Designing a minibinder for a ChrR-like cupin protein

Our target is a bacterial ChrR-like cupin domain-containing protein, with this sequence: MAKNAIFIRTPEISWTPASSIYGESVLYNGKEIVFVKQLTNRLEQGKGVAYLIKLIPPESKIIRTVAVASSDEHVYILEGGYCYRNGEQRLFPGDYVLNPEGHPHAALVNIETVALVVCTGATDEVKEITVIEPKL

We start from this 81-residue minibinder: MSDEEREAKAAREAAEMLEVVKQVIKEEKLDFQPFADQGGGEEAENQMLELMKRRGFSEEALEAFRKHKNRVFLGLMLEAR

Here is the predicted structure of the unmutated complex.
């Protein structure tokens, strides 16, 4: 177990495309739309995981992610934000979400979005990642 | 009852409650996209309980909804696109 502070300069970490973890099933028309930056992984110590996520929706479309929190999941939006299905922005940079363990949730983004994700334990059980049209 | 049997029973009960909730949404002519996108939460849970009460659902049915709400809302999210 680390007994000292951990300092990370996130620009020095490369974005890992989700397809390099999960294969082609998370691509959209052969393109990467989800990326992660691992910050800390202290899961073996019972201290959870922290990472950045980036979602890059195709032009005029929405990435919709459905998941169930495997532990309390804290989300802080750094860039972009969540939208309603009609494309209107619902959450903005600086906004915060807590998904308690077991809680299902959907995240819809129609602009490039970056968020900090901190899980008190295991990361989300992802049920679905789809690209959809806005529903006006 | 084994853990496997207990889980299977819970899954069946949740699936039945999902169909009940879908029927309530349909009959109320709700735009349930906001419910699906929010993932439930306390407000959505309370709204559904209130609708079920007004429609005369038994306390047993209300408790079944409370018990299975996470699976019900997950089902609604997976059916909404």
């Amino acid at each position: 177990m680390a007994k000292n502070a951990i300092f990370i300069r996130t620009p020095e970490i490369s974005w890992t495309p989700a397809s390099s973890i999960y294969g082609e099933s998370v691509l959209y028309n052969g393109k990467e739309i989800v990326f992660v930056k691992q910050l800390t992984n202290r899961l073996e110590q019972g201290k959870g995981v922290a990472y950045l996520i980036k979602l890059i929706p195709p032009e005029s479309k929405i990435i919709r992610t459905v998941a169930v929190a495997s532990s309390d999941e804290h989300v802080y939006i750094l860039e972009g934000g969540y939208c309603y299905r009609n494309g209107e922005q619902r959450l903005f940079p600086g906004d915060y979400v807590l998904n308690p363990e077991g809680h299902p949730h959907a995240a819809l983004v129609n602009i490039e979005t970056v968020a900090l994700v901190v899980c008190t334990g295991a990361t989300d059980e992802v049920k679905e990642i789809t690209v959809i049209e806005p529903k006006l | 009852m084994s853990d496997e049997e207990r889980e299977a029973k819970a899954a069946r009960e949740a699936a039945e409650m999902l169909e009940v909730v879908k029927q309530v949404i349909k009959e109320e002519k709700l735009d349930f996209q906001p419910f699906a996108d929010q993932g439930g939460g306390e407000e959505a849970e309370n709204q559904m309980l209130e609708l079920m009460k007004r429609r005369g659902f038994s306390e047993e049915a209300l408790e079944a909804f409370r018990k299975h709400k996470n699976r019900v809302f997950l089902g609604l999210m997976l059916e909404a696109r």

All the structures and outcomes here come from computer prediction rather than measurement, so real binding may differ.

Let's begin with L74→F, in the binder's fourth helix. The leucine rests against V68, P104 and K127 of the target. This variant is expected to be a much weaker binder than the starting design, and the prediction no longer settles on where it sits. The likely reason is that this spot suits a compact aliphatic side chain and cannot take a rigid ring. The starting design remains our best so far, which I'll call the incumbent.

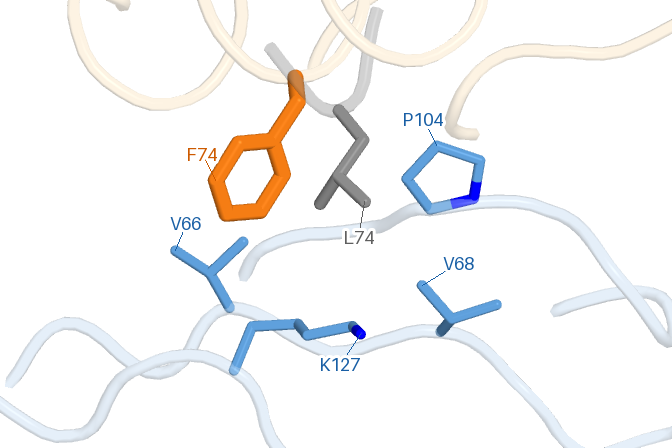
Here is binder mutation L74→F, with the old side chain in gray, the new one in orange, and target residues V66, V68, P104 and K127 in blue. In every panel, a dashed line is a polar contact in that particular model; some don't hold up in repeat predictions, and the text doesn't count them.

One turn along the same helix we have L78→Y, replacing a leucine that touches the target's V66. The modelled interaction gets weaker. Again there is no reliable placement to inspect, so I can only suggest that tyrosine, longer and tipped with a hydroxyl, is an awkward neighbor for that small hydrophobic valine.

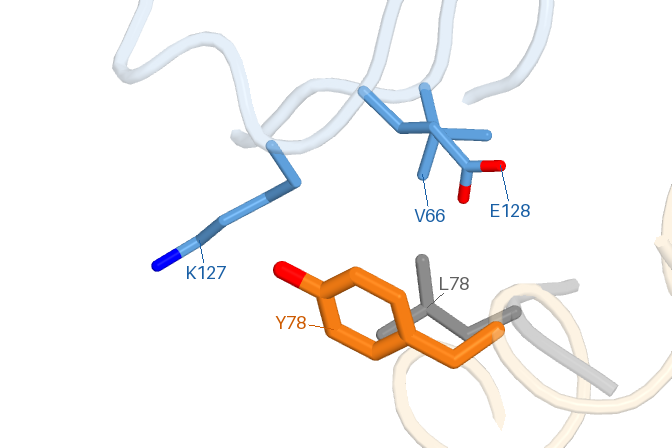
Binder mutation L78→Y is shown with target residues V66, K127 and E128.

Next comes a pair, N70→Q + L78→F. The binder's N70 hydrogen-bonds to the backbone of target G102 and lies against P104, while its L78 meets target V66. Together the mutations are predicted to be very harmful, and the binder's position becomes uncertain. Glutamine's extra carbon may spoil the reach of the hydrogen bond, and the ring may fit poorly, but we cannot divide the blame.

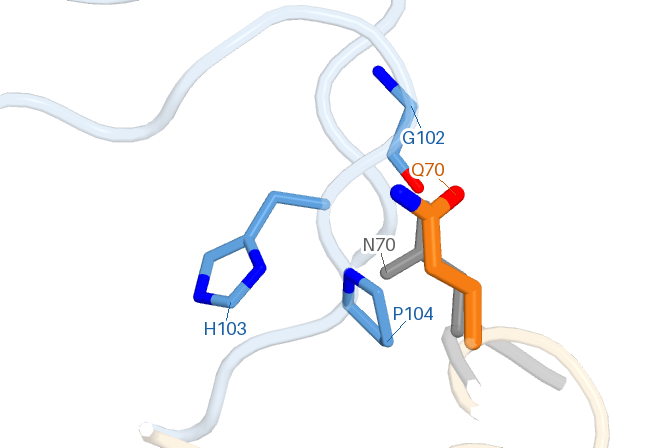
This view shows the binder's N70→Q beside target residues G102, H103 and P104.

Now take R71→K, also in the fourth helix, where the arginine makes no lasting contact with the target. Predicted binding is about the same, and we keep the incumbent. The lysine finds no partner either, as we might expect when one positive residue replaces another outside the interface. Elsewhere, a salt bridge between binder D37 and target R64 drops out of the model at no evident cost.

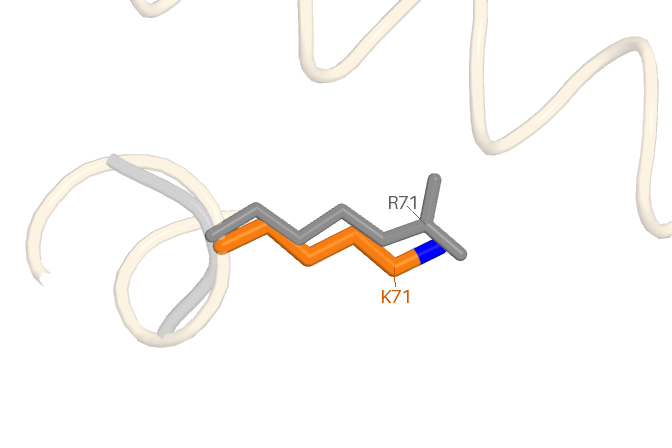
The binder's R71→K appears alone, with no target residue near enough to draw.

We move to the binder's second helix for Q33→E. The glutamine leans against the target's R85. This variant is expected to be a stronger binder. The glutamate keeps that contact and also reaches target K135, forming a salt bridge. Nearby, binder Q38 comes against target Y84, and the backbone of binder G40 hydrogen-bonds to target H103. The side chain hardly changes shape, so the gain probably comes from placing a negative charge between an arginine and a lysine. We carry Q33→E forward in the new incumbent.

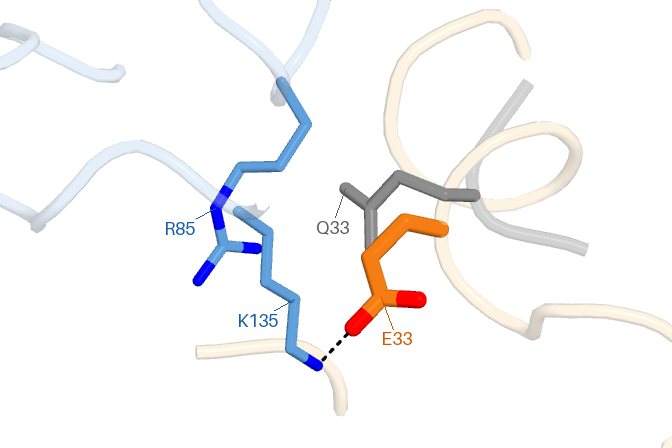
Binder mutation Q33→E is drawn with the target's R85 and K135.

On that background we try G41→S + L78→W. The glycine, in a binder loop, only grazes target H103, and the leucine now touches target V66 and E128. The pair is predicted to be harmful. The serine has no regular partner, and the tryptophan keeps E128 but leaves V66. Binder M77 gains a contact with target A106, but the recently acquired contacts of binder Q38 and G40 disappear. Perhaps the loop needs glycine's flexibility, or perhaps tryptophan is too bulky; this variant cannot separate the two.

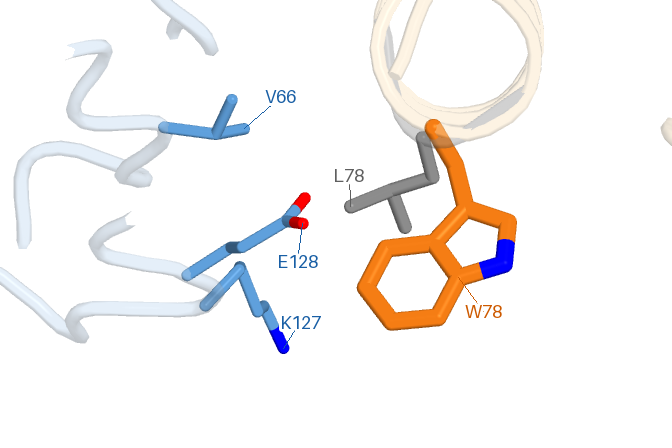
Here we see the binder's L78→W with target residues V66, K127 and E128.

What about D37→Q, in the second helix? The aspartate forms a salt bridge with target R64 and sits against L108. With glutamine there, the modelled interaction gets weaker. The new side chain takes other partners, hydrogen-bonding to the backbone of target C83 and touching Y84. Meanwhile binder E33 loses target K135, and binder Q38 loses Y84. My reading is that a longer, neutral residue suits this positive patch less well and unsettles its neighbors, which a new hydrogen bond does not repay.

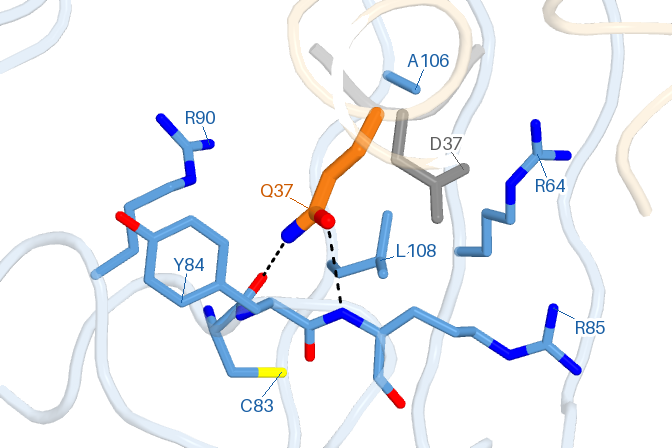
Binder mutation D37→Q is shown among target residues including R64, C83, Y84 and L108.

Next door is Q38→D, where the glutamine lies against the target's Y84 and R90. This mutation is predicted to be harmless, with no clear gain, and it is not kept. The aspartate stays by Y84 and makes a salt bridge with R90. Charged groups give up favorable contacts with water when they pair, which may be why this bridge brings no net benefit.

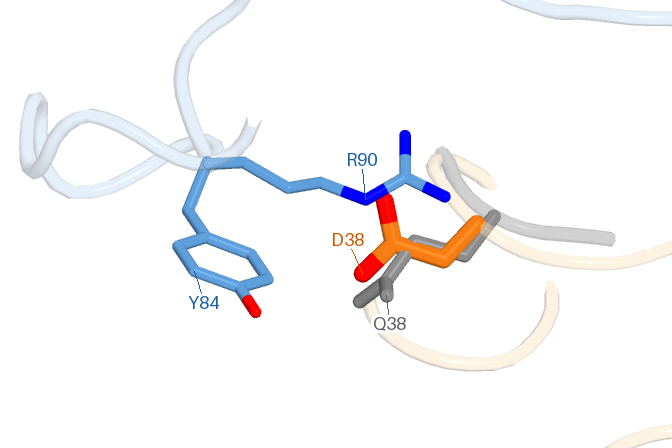
The binder's Q38→D appears beside target residues Y84 and R90.

Back in the fourth helix, L74→W replaces the leucine nestled among target V68, P104 and K127. The modelled interaction gets far weaker, and no dependable arrangement of the two proteins emerges. Phenylalanine and tryptophan have now fared alike here, which supports the idea that shape and size matter at this site, and that being hydrophobic is not enough.

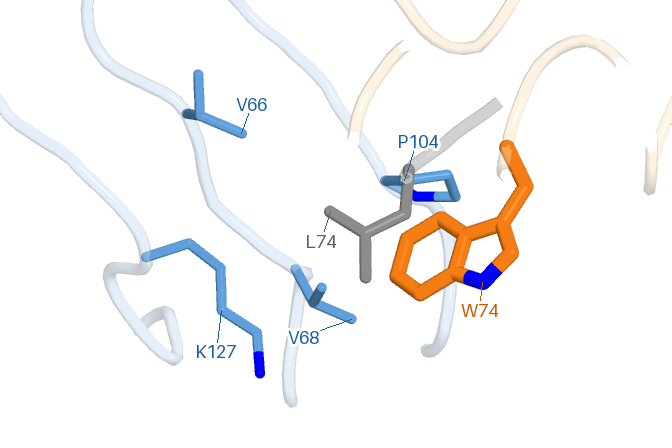
Binder mutation L74→W is drawn with target residues V66, V68, P104 and K127.

The variant D37→M + L78→R changes both of these helices. In the incumbent, the aspartate pairs with target R64 and touches L108, and the leucine contacts target V66 and E128. We expect a much weaker binder from this combination, whose position on the target cannot be trusted. Both mutations make the binder more positive, which plausibly works against it on an arginine-rich surface, even with the target's E128 close to the new arginine. Their separate effects are unknown.

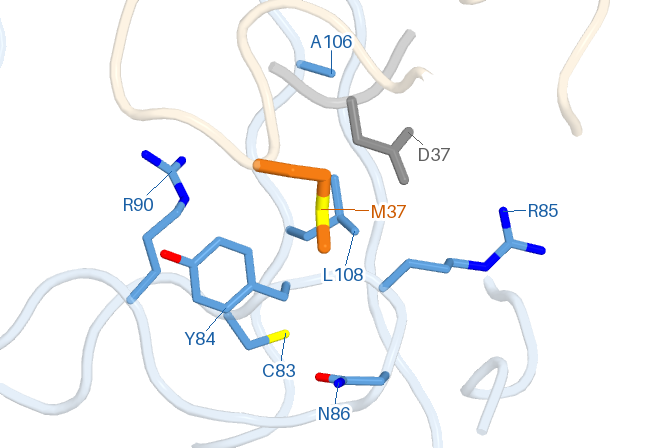
The binder's D37→M is shown with the variant laid onto the incumbent's pose, near target residues including Y84, R85, R90 and L108.

Now consider P34→Q, in the second helix, where the proline has no consistent contact with the target. The mutation is predicted to be helpful. The glutamine itself only brushes target R85, but binder D31 gains a salt bridge with target K135, and binder D37 now touches target A106. The benefit therefore looks indirect. Proline restricts the backbone and lacks an amide hydrogen, so replacing it may let this stretch settle more comfortably. The incumbent now carries Q33→E + P34→Q.

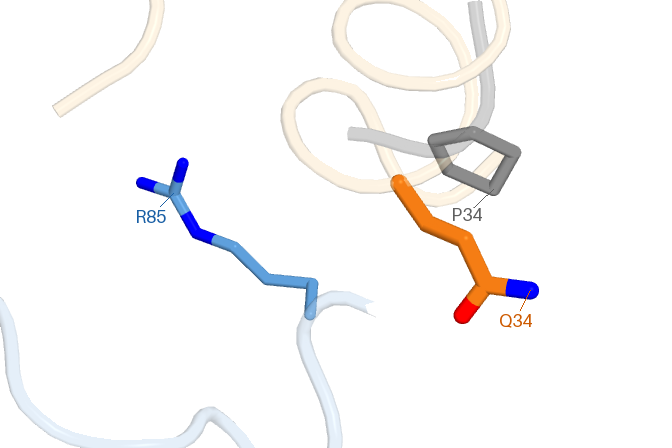
Binder mutation P34→Q is pictured with the target's R85.

We then revisit R71→K on this incumbent, where the arginine still has no stable partner on the target. The modelled interaction is essentially unchanged, and the arginine stays. Lysine again makes no lasting contact, so the choice between them seems unimportant in either background.

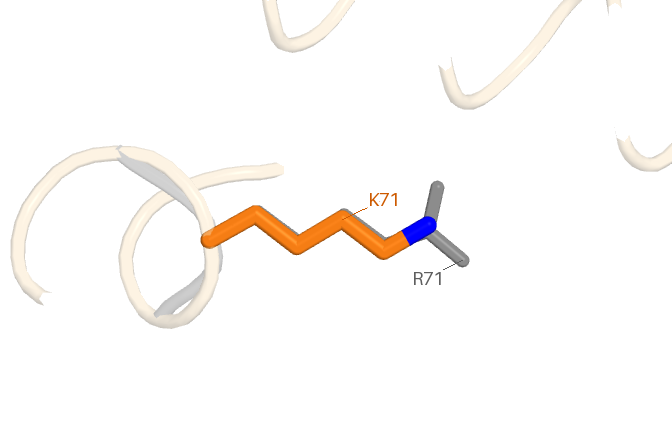
This close-up of the binder's R71→K has no target residue within drawing range.

With K29→N we change a binder loop residue that makes no persistent contact with the target. The variant is expected to bind about as well as the incumbent, which we retain. The asparagine does not engage the target either. Removing a positive charge does nothing evident here, suggesting that charge matters mainly where it faces the target.

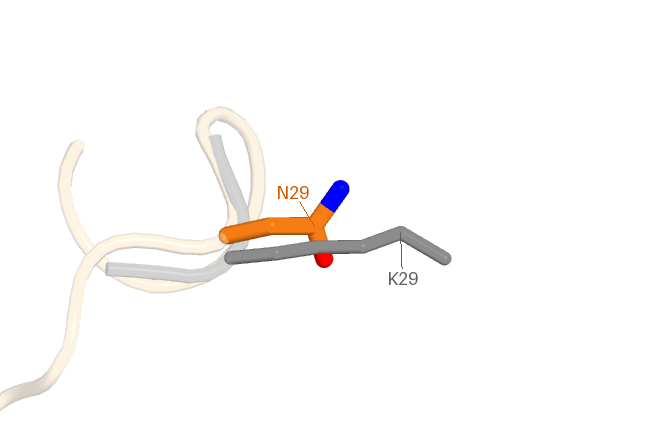
The binder's K29→N is shown without target residues, since none is close enough.

Our next pair is V24→I + Q38→D. The valine, in the binder's first helix, has no regular target contact, and the glutamine currently touches target Y84. The modelled interaction gets stronger. Binder I24 stays out of the interface, while D38 exchanges the Y84 contact for a salt bridge with target R90. Binder Q34 now lies against target Y84 and R85 and hydrogen-bonds to the R85 backbone.

Remember that Q38→D alone makes no clear difference when binder position 34 is still proline. It may need the glutamine there, or isoleucine may subtly adjust the binder's fold. Neither mutation is tested alone on this background, so the credit goes to the pair, and both join the incumbent.

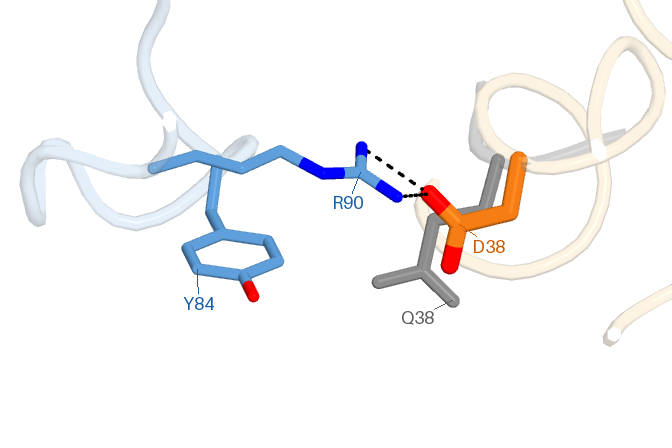
Here the binder's Q38→D is drawn with target residues Y84 and R90.

Let's look at D37→E + M77→F. The aspartate now forms salt bridges with target R64 and R85 and touches A106 and L108. The methionine, in the fourth helix, lies across target V66, P104 and H105, and its backbone hydrogen-bonds to R64. This variant is expected to be a far weaker binder.

The phenylalanine keeps the methionine's contacts and adds target A106. The glutamate, however, loses the salt bridges, instead touching target Y84 and making a backbone hydrogen bond to R90, and binder Q34 lets go of target R85. I suspect that the longer acid misplaces its charge, though the ring could also contribute.

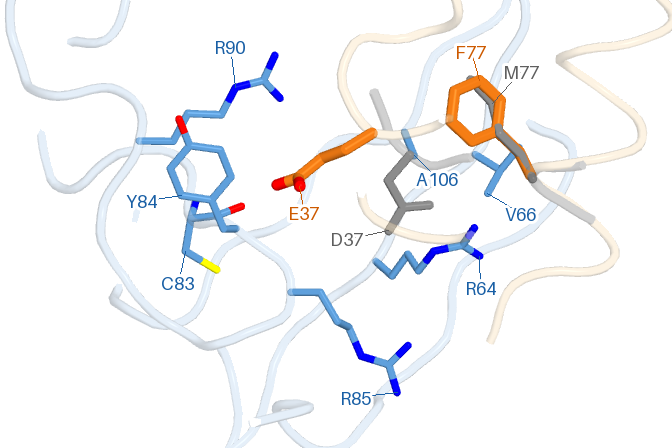
Binder mutations D37→E + M77→F are shown with target residues including R64, V66, Y84, R85, R90 and A106.

In D37→V, that same aspartate, paired with target R64 and R85 and resting by A106 and L108, is changed on its own. The mutation is predicted to be very harmful. Valine touches target Y84, R90 and L108 but cannot form salt bridges. Binder E33 picks up a bridge to target R85, yet binder D31 loses target K135 and binder Q34 loses R85. Every variant replacing D37 has fared worse, whether the substitute is polar, acidic or hydrophobic, so the site probably calls for both negative charge and short reach.

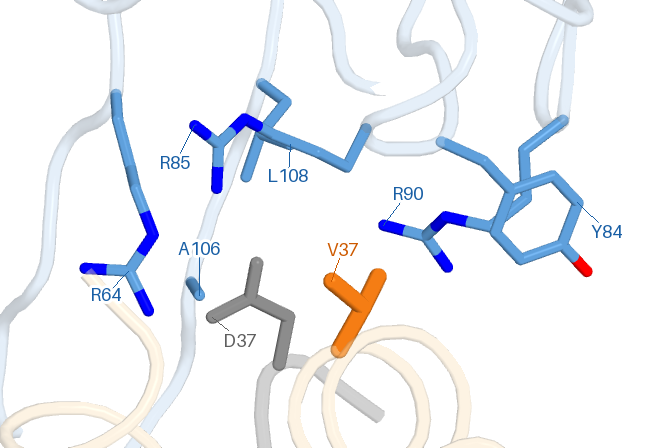
The binder's D37→V appears among target residues R64, Y84, R85, R90, A106 and L108.

Then there is M77→S, replacing the methionine that spans target V66, P104 and H105 and bonds through its backbone to R64. The modelled interaction gets much weaker. Serine preserves the backbone bond and the V66 contact but no longer reaches P104 or H105. In the second helix, binder Q34 stops leaning on target Y84 and R85, and binder D37 loses target A106. The long hydrophobic side chain likely fills space that helps seat both helices. We keep the methionine.

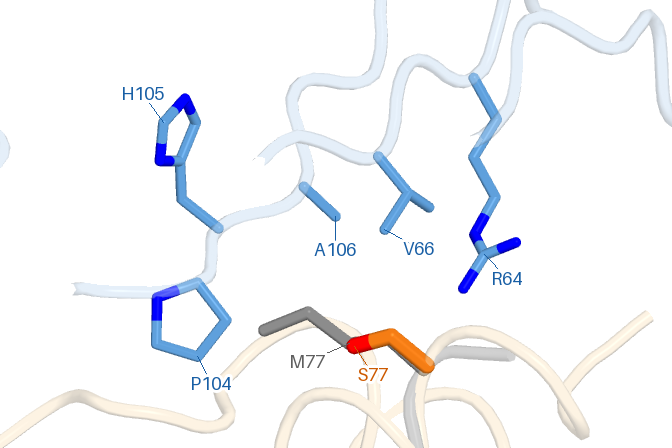
Binder mutation M77→S is drawn with target residues R64, V66, P104, H105 and A106.

The best design overall is thus the incumbent carrying V24→I + Q33→E + P34→Q + Q38→D, which is expected to be a much stronger binder than the start. Here is its sequence: MSDEEREAKAAREAAEMLEVVKQIIKEEKLDFEQFADDGGGEEAENQMLELMKRRGFSEEALEAFRKHKNRVFLGLMLEAR

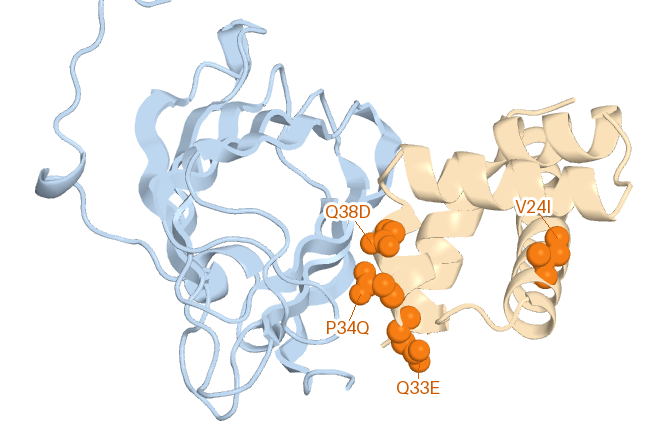
The whole final complex shows the target in pale blue and the binder in pale orange, with orange spheres for side chains that differ from the start.

So what does this target want from a binder? In the confidently modelled final interface, the predictions favor acidic residues in and near the second helix, facing the target's positive side chains. Binder D31 and E33 pair with target K135, binder D37 with target R64 and R85, and binder D38 with target R90. Glutamine is preferred to proline at binder position 34, where it meets target Y84 and R85. Around these, the backbones of binder G40 and A80 hydrogen-bond to target H103 and R85 respectively, and binder R81 pairs with target E128.

On the fourth helix, the predictions favor the original residues: leucine at 74 against target V68, P104 and K127, methionine at 77 across target V66, P104 and H105, and, on thinner evidence, asparagine at 70 by the backbone of target G102. They also favor keeping leucine at 78, although it has no steady contact in the final model to explain this. They argue against aromatic rings at binder positions 74 and 78, against shrinking M77 to serine, and against giving up the short, negatively charged side chain at 37.